Edits to a nanobody modelled against a Hyphomonas lipocalin-like protein

The target is a lipocalin-like domain-containing protein from Hyphomonas.

Target sequence: MGLNPNYAAVSGRQQVTGRWAITLPGEFNRREEEAGLCFWRPGLTIWLTAYGAEDGMTIEQRLARDRGNASPEATDMVESHEDGVGRLSYRLAETRADGVIVNGLYSYVHGEAGQVMVAAYFDSDTDLEAARKVSASITYTG

Starting nanobody, numbered sequentially along the chain: EVQLVESGGGVVQPGGSLRLSCVASRIDISGNPMAWYRQTPGNQRDWLATIPSPHAKAYADSVKGRFTVSRDNAKNTVYLQMNSLRPEDTALYYCRDLINGYWGQGTLVTVSS

The two are predicted to dock like this:
């Protein structure tokens, strides 16, 4: 199965906003929604929402908020704060009413004046590896 | 047919609170990113909050600290807790399933002194 021909196909570096960019490892469909930006291909759907930082909160405080809000069932939690950028990611598997497992990789990236939330829904370990590459590629440019 | 049905709107005074609900039927919203929007007459819908999972949340600047989105996947429901309401929050409030693109019909919130 390939990409949907009714949507743009993009690859490589993608500007999310004037402050944020990502790098896609291969070709993805792209669509812009009012709630954010979506990149997808068979087996991997990635939603990004960029938003402003809360007044008076440091990057450390925003990381602590995101960590505290994470599901107690989250796994593979990884956090860092280096070079003015805070990062948190974790996995969460959820079971739908019909028994289907939905696997998500949730990532938060914090800069001084803004932040990005990434929700990546993946089917396979190969798709998870691609999702991790996208999350790691998020750069704060402003 | 798939339906998203918002409820909980009403008339409140400035500084008041309301809790909106969005109940989905004929679609299982578990694992789908869901969002809240609002709309005033003559304007585009404004994004307010996105909730991809029970614990992952993002908010527009205009509502941070005042609004809280949550979900209960077992009840197929998304919530919006609105505190410290202001007259400019008067609008029709919608939920949306971002995977499938469905909209609800909206619930009216009026904040009036």
């Amino acid at each position: 199965m390939g990409l949907n021909p009714n949507y743009a196909a993009v690859s490589g570096r993608q500007q999310v906003t004037g402050r944020w960019a990502i790098t896609l490892p291969g070709e993805f469909n792209r669509r812009e929604e009012e709630a954010g930006l979506c990149f997808w291909r068979p087996g991997l759907t990635i939603w990004l929402t960029a938003y402003g930082a809360e007044d008076g909160m440091t990057i450390e405080q925003r990381l602590a908020r995101d960590r505290g809000n994470a599901s107690p069932e989250a796994t593979d939690m990884v956090e860092s704060h280096e070079d003015g950028v805070g990062r948190l990611s974790y996995r969460l598997a959820e079971t739908r009413a019909d028994g289907v497992i939905v696997n998500g990789l949730y990532s938060y990236v914090h800069g001084e004046a803004g932040q990005v939330m990434v929700a990546a829904y993946f089917d396979s370990d190969t798709d998870l590896e691609a999702a991790r590459k996208v999350s790691a590629s998020i750069t704060y440019t402003g | 047919e798939v339906q998203l049905v918002e409820s909980g709107g009403g008339v409140v005074q400035p500084g008041g609170s309301l809790r909106l609900s969005c109940v989905a039927s004929r679609i299982d919203i578990s694992g789908n990113p869901m969002a809240w929007y609002r709309q005033t007459p003559g304007n585009q819908r404004d994004w307010l909050a996105t909730i991809p999972s029970p614990h992952a949340k993002a908010y527009a600047d205009s509502v941070k600290g005042r609004f809280t989105v949550s979900r209960d996947n077992a009840k197929n429901t998304v919530y919006l807790q609105m505190n410290s309401l202001r007259p400019e929050d008067t609008a029709l409030y919608y939920c949306r399933d971002l995977i499938n693109g469905y909209w609800g019909q909206g619930t009216l919130v009026t904040v009036s002194s």

All structures and binding effects are model predictions, and experiments might show otherwise.

The first mutant, Gly101Glu in CDR3, is expected to be a much stronger binder than the starting design. Glycine makes no stable contact, whereas glutamate lies against target Arg31, forms a salt bridge with it and hydrogen bonds to target Tyr7. The gain probably comes from placing a carboxylate within reach of both a positive charge and a hydroxyl donor. The edit is carried forward.

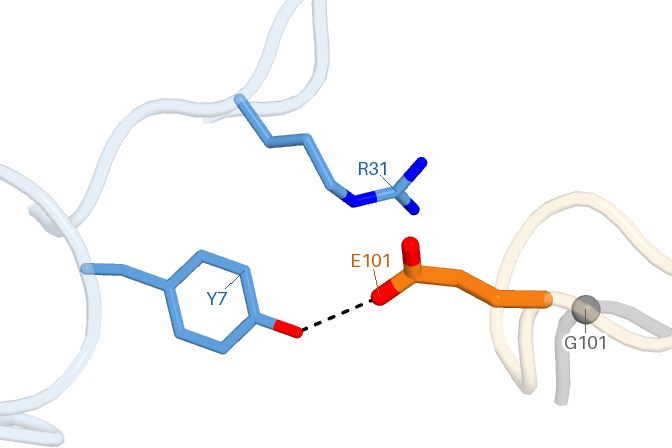
Gly101Glu with target Tyr7 and Arg31, showing the old side chain in gray, the new one in orange and target residues in blue. These views use one predicted model apiece and draw its polar contacts as dashes; some don't hold up in repeat predictions, and the text doesn't count them.

His55Thr in CDR2 is computed to be strongly unfavorable relative to the best design so far. Histidine hydrogen bonds to the backbone of target Asn69 and rests against target Ala70 and Ser71. The mutant cannot be placed reliably on the target, so its contacts are unknown. The shorter threonine may fail to replace these interactions in this loop context, and the mutant is set aside.

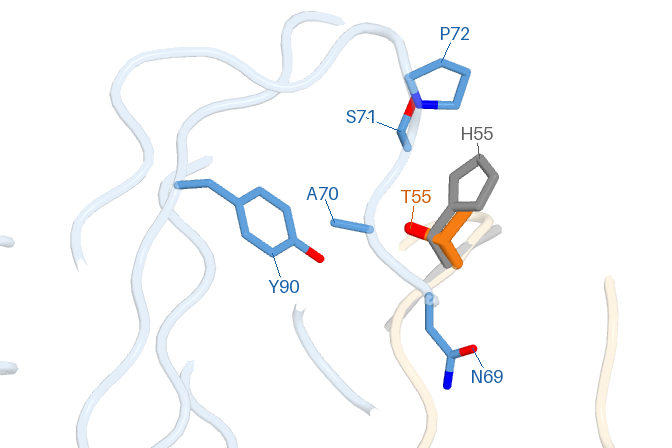
His55Thr, overlaid on the earlier design's pose, with target Asn69, Ala70, Ser71 and Tyr90.

The neighboring edit Ala56Asn is far inferior by the score and is not kept. Alanine only grazes target Tyr90, Tyr106, Tyr108 and Met117, and with asparagine no dependable binding mode emerges. A larger, polar amide is plausibly hard to accommodate in these mostly aromatic surroundings.

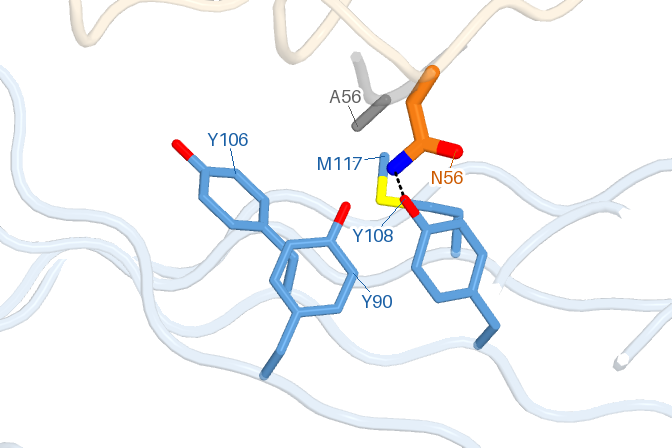
Ala56Asn among target Tyr90, Tyr106, Tyr108 and Met117.

With Pro33Leu in CDR1, the nanobody is expected to be a much weaker binder. Proline sits against target Trp47 and Tyr121, while leucine retains only the tryptophan. Binder Tyr37 also loses its packing and hydrogen bond with target Ala35. New contacts elsewhere, including binder Ile99 against target Tyr121, do not compensate. Leucine may be too long for this site, shifting the surrounding interface, and it is not retained.

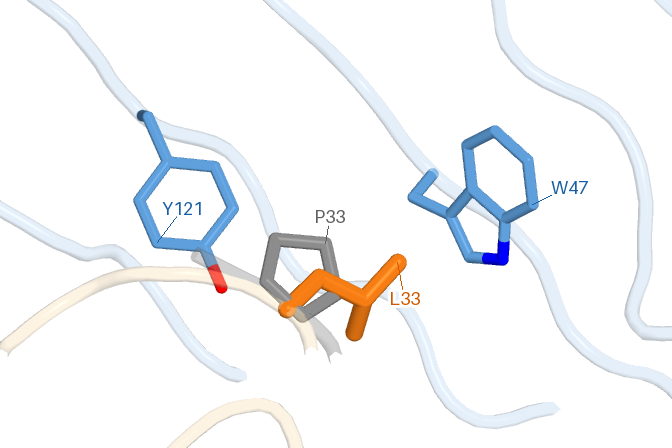
Pro33Leu beside target Trp47 and Tyr121.

Ser30Asp+Gly31Ser+Lys57Thr, spanning CDR1 and CDR2, is computed to be highly unfavorable and is dropped. In the best design so far, binder Ser30 leans on target Arg96 and hydrogen bonds to it through the main chain. Binder Gly31 lightly touches target Glu94, Val102 and Tyr121, and binder Lys57 brushes target Tyr51 and Met117. The mutant yields no trustworthy complex, and the loss cannot be assigned to any one edit.

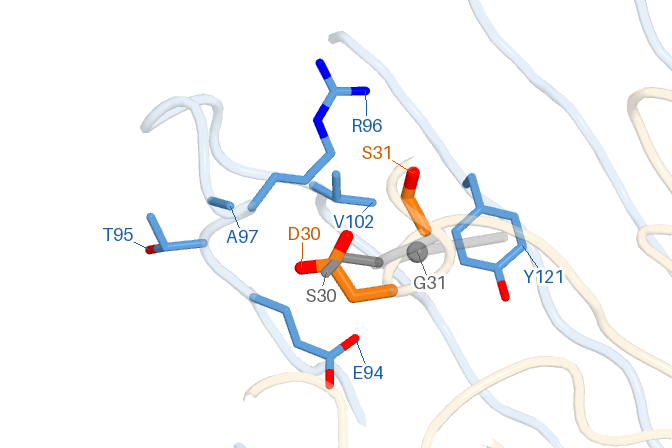
Ser30Asp+Gly31Ser with target Glu94, Arg96, Val102 and Tyr121.

A related mutant, Ser30Asp+Gly31Lys+Ser53Ala, is also far inferior by the score and is discarded. It alters the same CDR1 pair and removes the hydroxyl of CDR2 Ser53, a residue that lies against target Tyr106. Its placement is again too uncertain for contacts to be read. Both triple mutants introduce Asp30 and give position 31 a side chain, which makes these changes suspects without separating them.

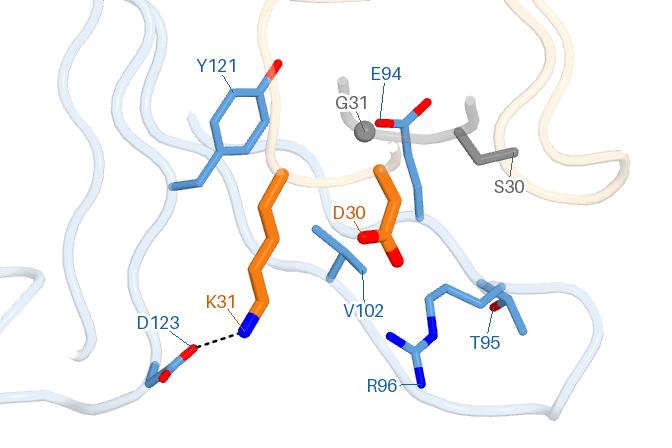
Ser30Asp+Gly31Lys with target Glu94, Arg96, Val102, Tyr121 and Asp123.

Tyr59Trp in CDR2 is computed to be about neutral. Tyrosine scarcely reaches target Tyr51, whereas the larger indole meets target Tyr51, Glu54 and Arg65. Binder Lys64 meanwhile moves its hydrogen bond from the backbone of target Gly52 to that of Ala53. The added contact brings no evident benefit, for reasons the structure leaves unclear, and tyrosine stays.

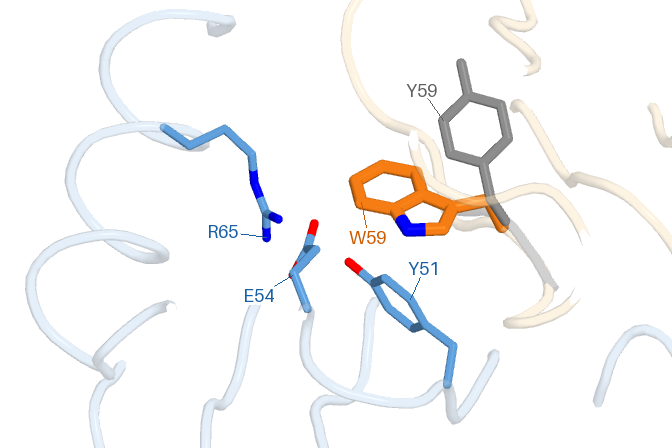
Tyr59Trp with target Tyr51, Glu54 and Arg65.

The CDR1 mutant Gly31Arg is expected to be a far weaker binder and is not kept. Glycine makes only glancing contact with target Glu94, Val102 and Tyr121, yet with arginine no reliable complex is found, despite the nearby acid. The site may lack room for a side chain, or the loop may need a backbone shape that glycine readily adopts. Either would fit the earlier mutants containing serine or lysine here.

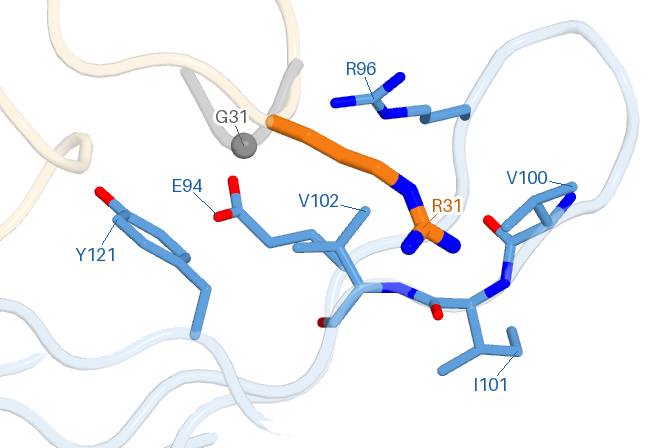
Gly31Arg, overlaid on the earlier design's pose, with target Glu94, Arg96, Val102 and Tyr121.

Ser30Val, one residue earlier, is computed to be favorable. Valine preserves serine's packing and main-chain hydrogen bond with target Arg96 and adds contact with target Glu94 and Val102. Its branched, nonpolar side chain likely suits the patch formed by the target valine and the aliphatic parts of the two charged residues. Val30 joins Glu101 in the best design so far.

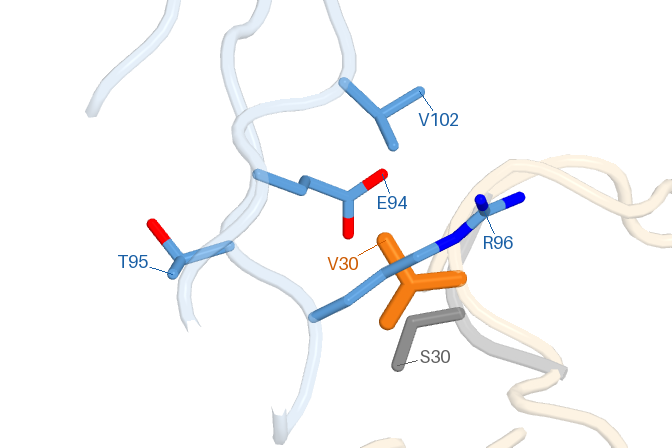
Ser30Val with target Glu94, Thr95, Arg96 and Val102.

By the score, Pro52Ala in CDR2 is level with the best design so far. Alanine keeps the contact with target Met117 and the main-chain hydrogen bond to target Tyr121, but gives up target Ala119. Binder Pro54, His55 and Ala56 gain contacts, while binder Val30 loses its hydrogen bond to target Arg96. These changes appear to cancel, and proline is retained.

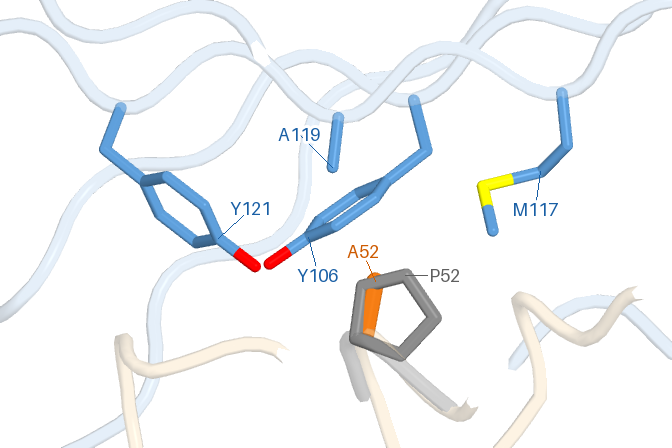
Pro52Ala with target Tyr106, Met117, Ala119 and Tyr121.

A much weaker binder is expected from Asp28Val in CDR1. Both residues lie against target Arg96, but only aspartate can hydrogen bond through its side chain to the backbone of target Ala97. The bond from binder Val30 to target Arg96 also disappears, although Pro52Ala lost it at no net cost. This points to the carboxylate as the important feature, and aspartate stays.

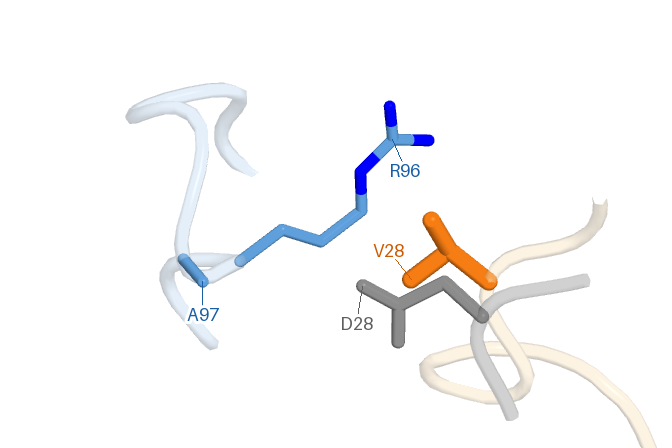
Asp28Val beside target Arg96 and Ala97.

Lys57Asn in CDR2 leaves predicted binding essentially unchanged and is not adopted. Lysine only skims target Tyr51, Tyr108 and Met117, while asparagine hydrogen bonds to target Tyr108 through its main chain. Neither side chain is much engaged, which may explain the tolerance.

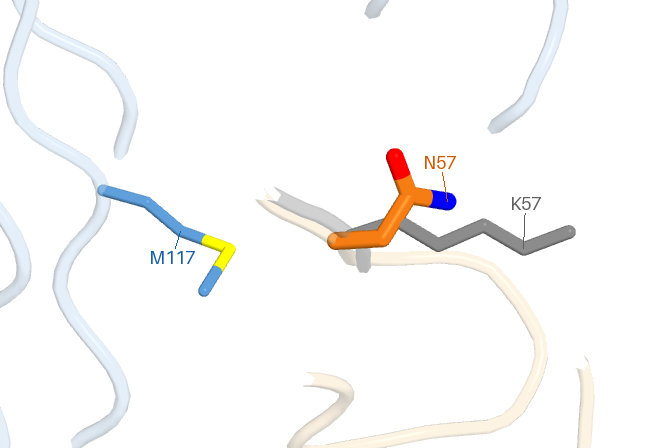
Lys57Asn near target Met117.

Pro33Val+Pro54Arg+His55Thr, across CDR1 and CDR2, is superior by the score, and all three edits are carried forward. Unlike leucine, binder Val33 keeps both target Trp47 and Tyr121, although binder Tyr37 again loses target Ala35. Where Pro54 only approached target Glu94, Arg54 lies against it, hydrogen bonds to it through the main chain and forms a salt bridge with target Glu73. Binder Thr55 trades histidine's bond to target Asn69 for one to target Tyr90, and nestles among target Asn69, Ala70, Tyr90 and Leu92. Because His55Thr alone was strongly unfavorable, its effect seems to depend on context. The adjacent arginine may help position the loop, but no mutant isolates that contribution.

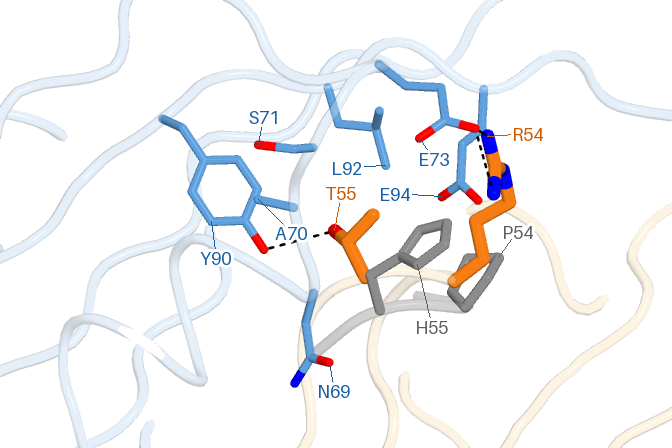
Pro54Arg+His55Thr with target Asn69, Ala70, Glu73, Tyr90, Leu92 and Glu94.

Val33Pro+Thr55His+Glu101Gly, which restores three starting residues, is computed to be unfavorable and is not kept. Proline touches the same target aromatics as valine. Histidine regains its bond to target Asn69 but leaves target Tyr90 and Leu92, and glycine forfeits target Tyr7 and Arg31. Given the first mutant, removing Glu101 probably contributes, so this result cannot establish the separate worth of Val33 or Thr55.

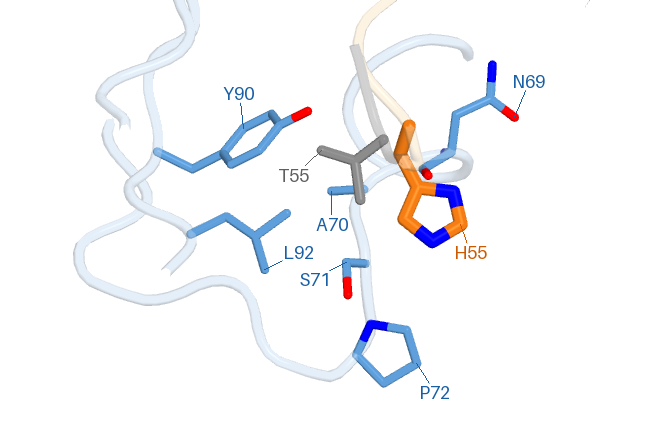
Thr55His with target Asn69, Ala70, Ser71, Tyr90 and Leu92.

Val30Asp+Gly31Trp+Arg54His is far inferior by the score and is dropped. Valine's packing against target Glu94, Thr95, Arg96 and Val102 gives way to just a main-chain hydrogen bond to target Arg96, a residue the bulky Trp31 hardly touches. Binder His54 hydrogen bonds to target Glu94 but lacks the salt bridge to target Glu73, and binder Thr55 loses its packing with target Tyr90 and Leu92. Any of the three edits could contribute to the loss.

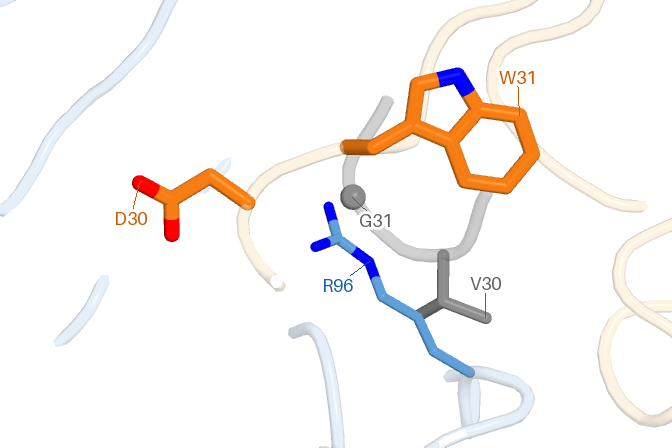
Val30Asp+Gly31Trp near target Arg96, with the earlier binder overlaid on the new pose.

The best design overall carries Ser30Val+Pro33Val+Pro54Arg+His55Thr+Gly101Glu. It is expected to be a much stronger binder than the starting nanobody, and its interface is modelled with confidence.

Final sequence: EVQLVESGGGVVQPGGSLRLSCVASRIDIVGNVMAWYRQTPGNQRDWLATIPSRTAKAYADSVKGRFTVSRDNAKNTVYLQMNSLRPEDTALYYCRDLINEYWGQGTLVTVSS

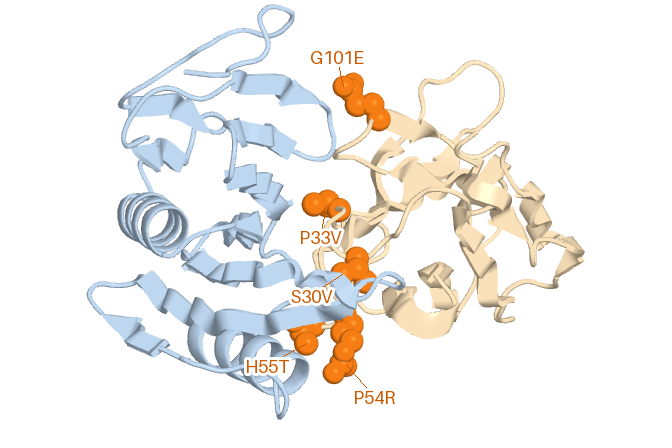
The whole final complex, with the target in pale blue, the binder in pale orange and side chains that differ from the start as orange spheres.

Against this target, the predictions favor carboxylates at binder position 101, facing target Arg31 and Tyr7, and at position 28, facing the backbone of target Ala97. They favor compact nonpolar residues at position 30, where valine meets target Val102, and at position 33, where valine or proline spans target Trp47 and Tyr121. Binder Arg54 and Thr55, reaching target Glu73 and Tyr90 respectively, are supported as a set with Val33. The edits tried at binder positions 52, 57 and 59 make little difference. The predictions argue against replacing binder Gly31, and against leucine at 33, asparagine at 56, valine at 28 and threonine introduced alone at 55. Aspartate at 30 is also suspect, although it appears only alongside edits to Gly31.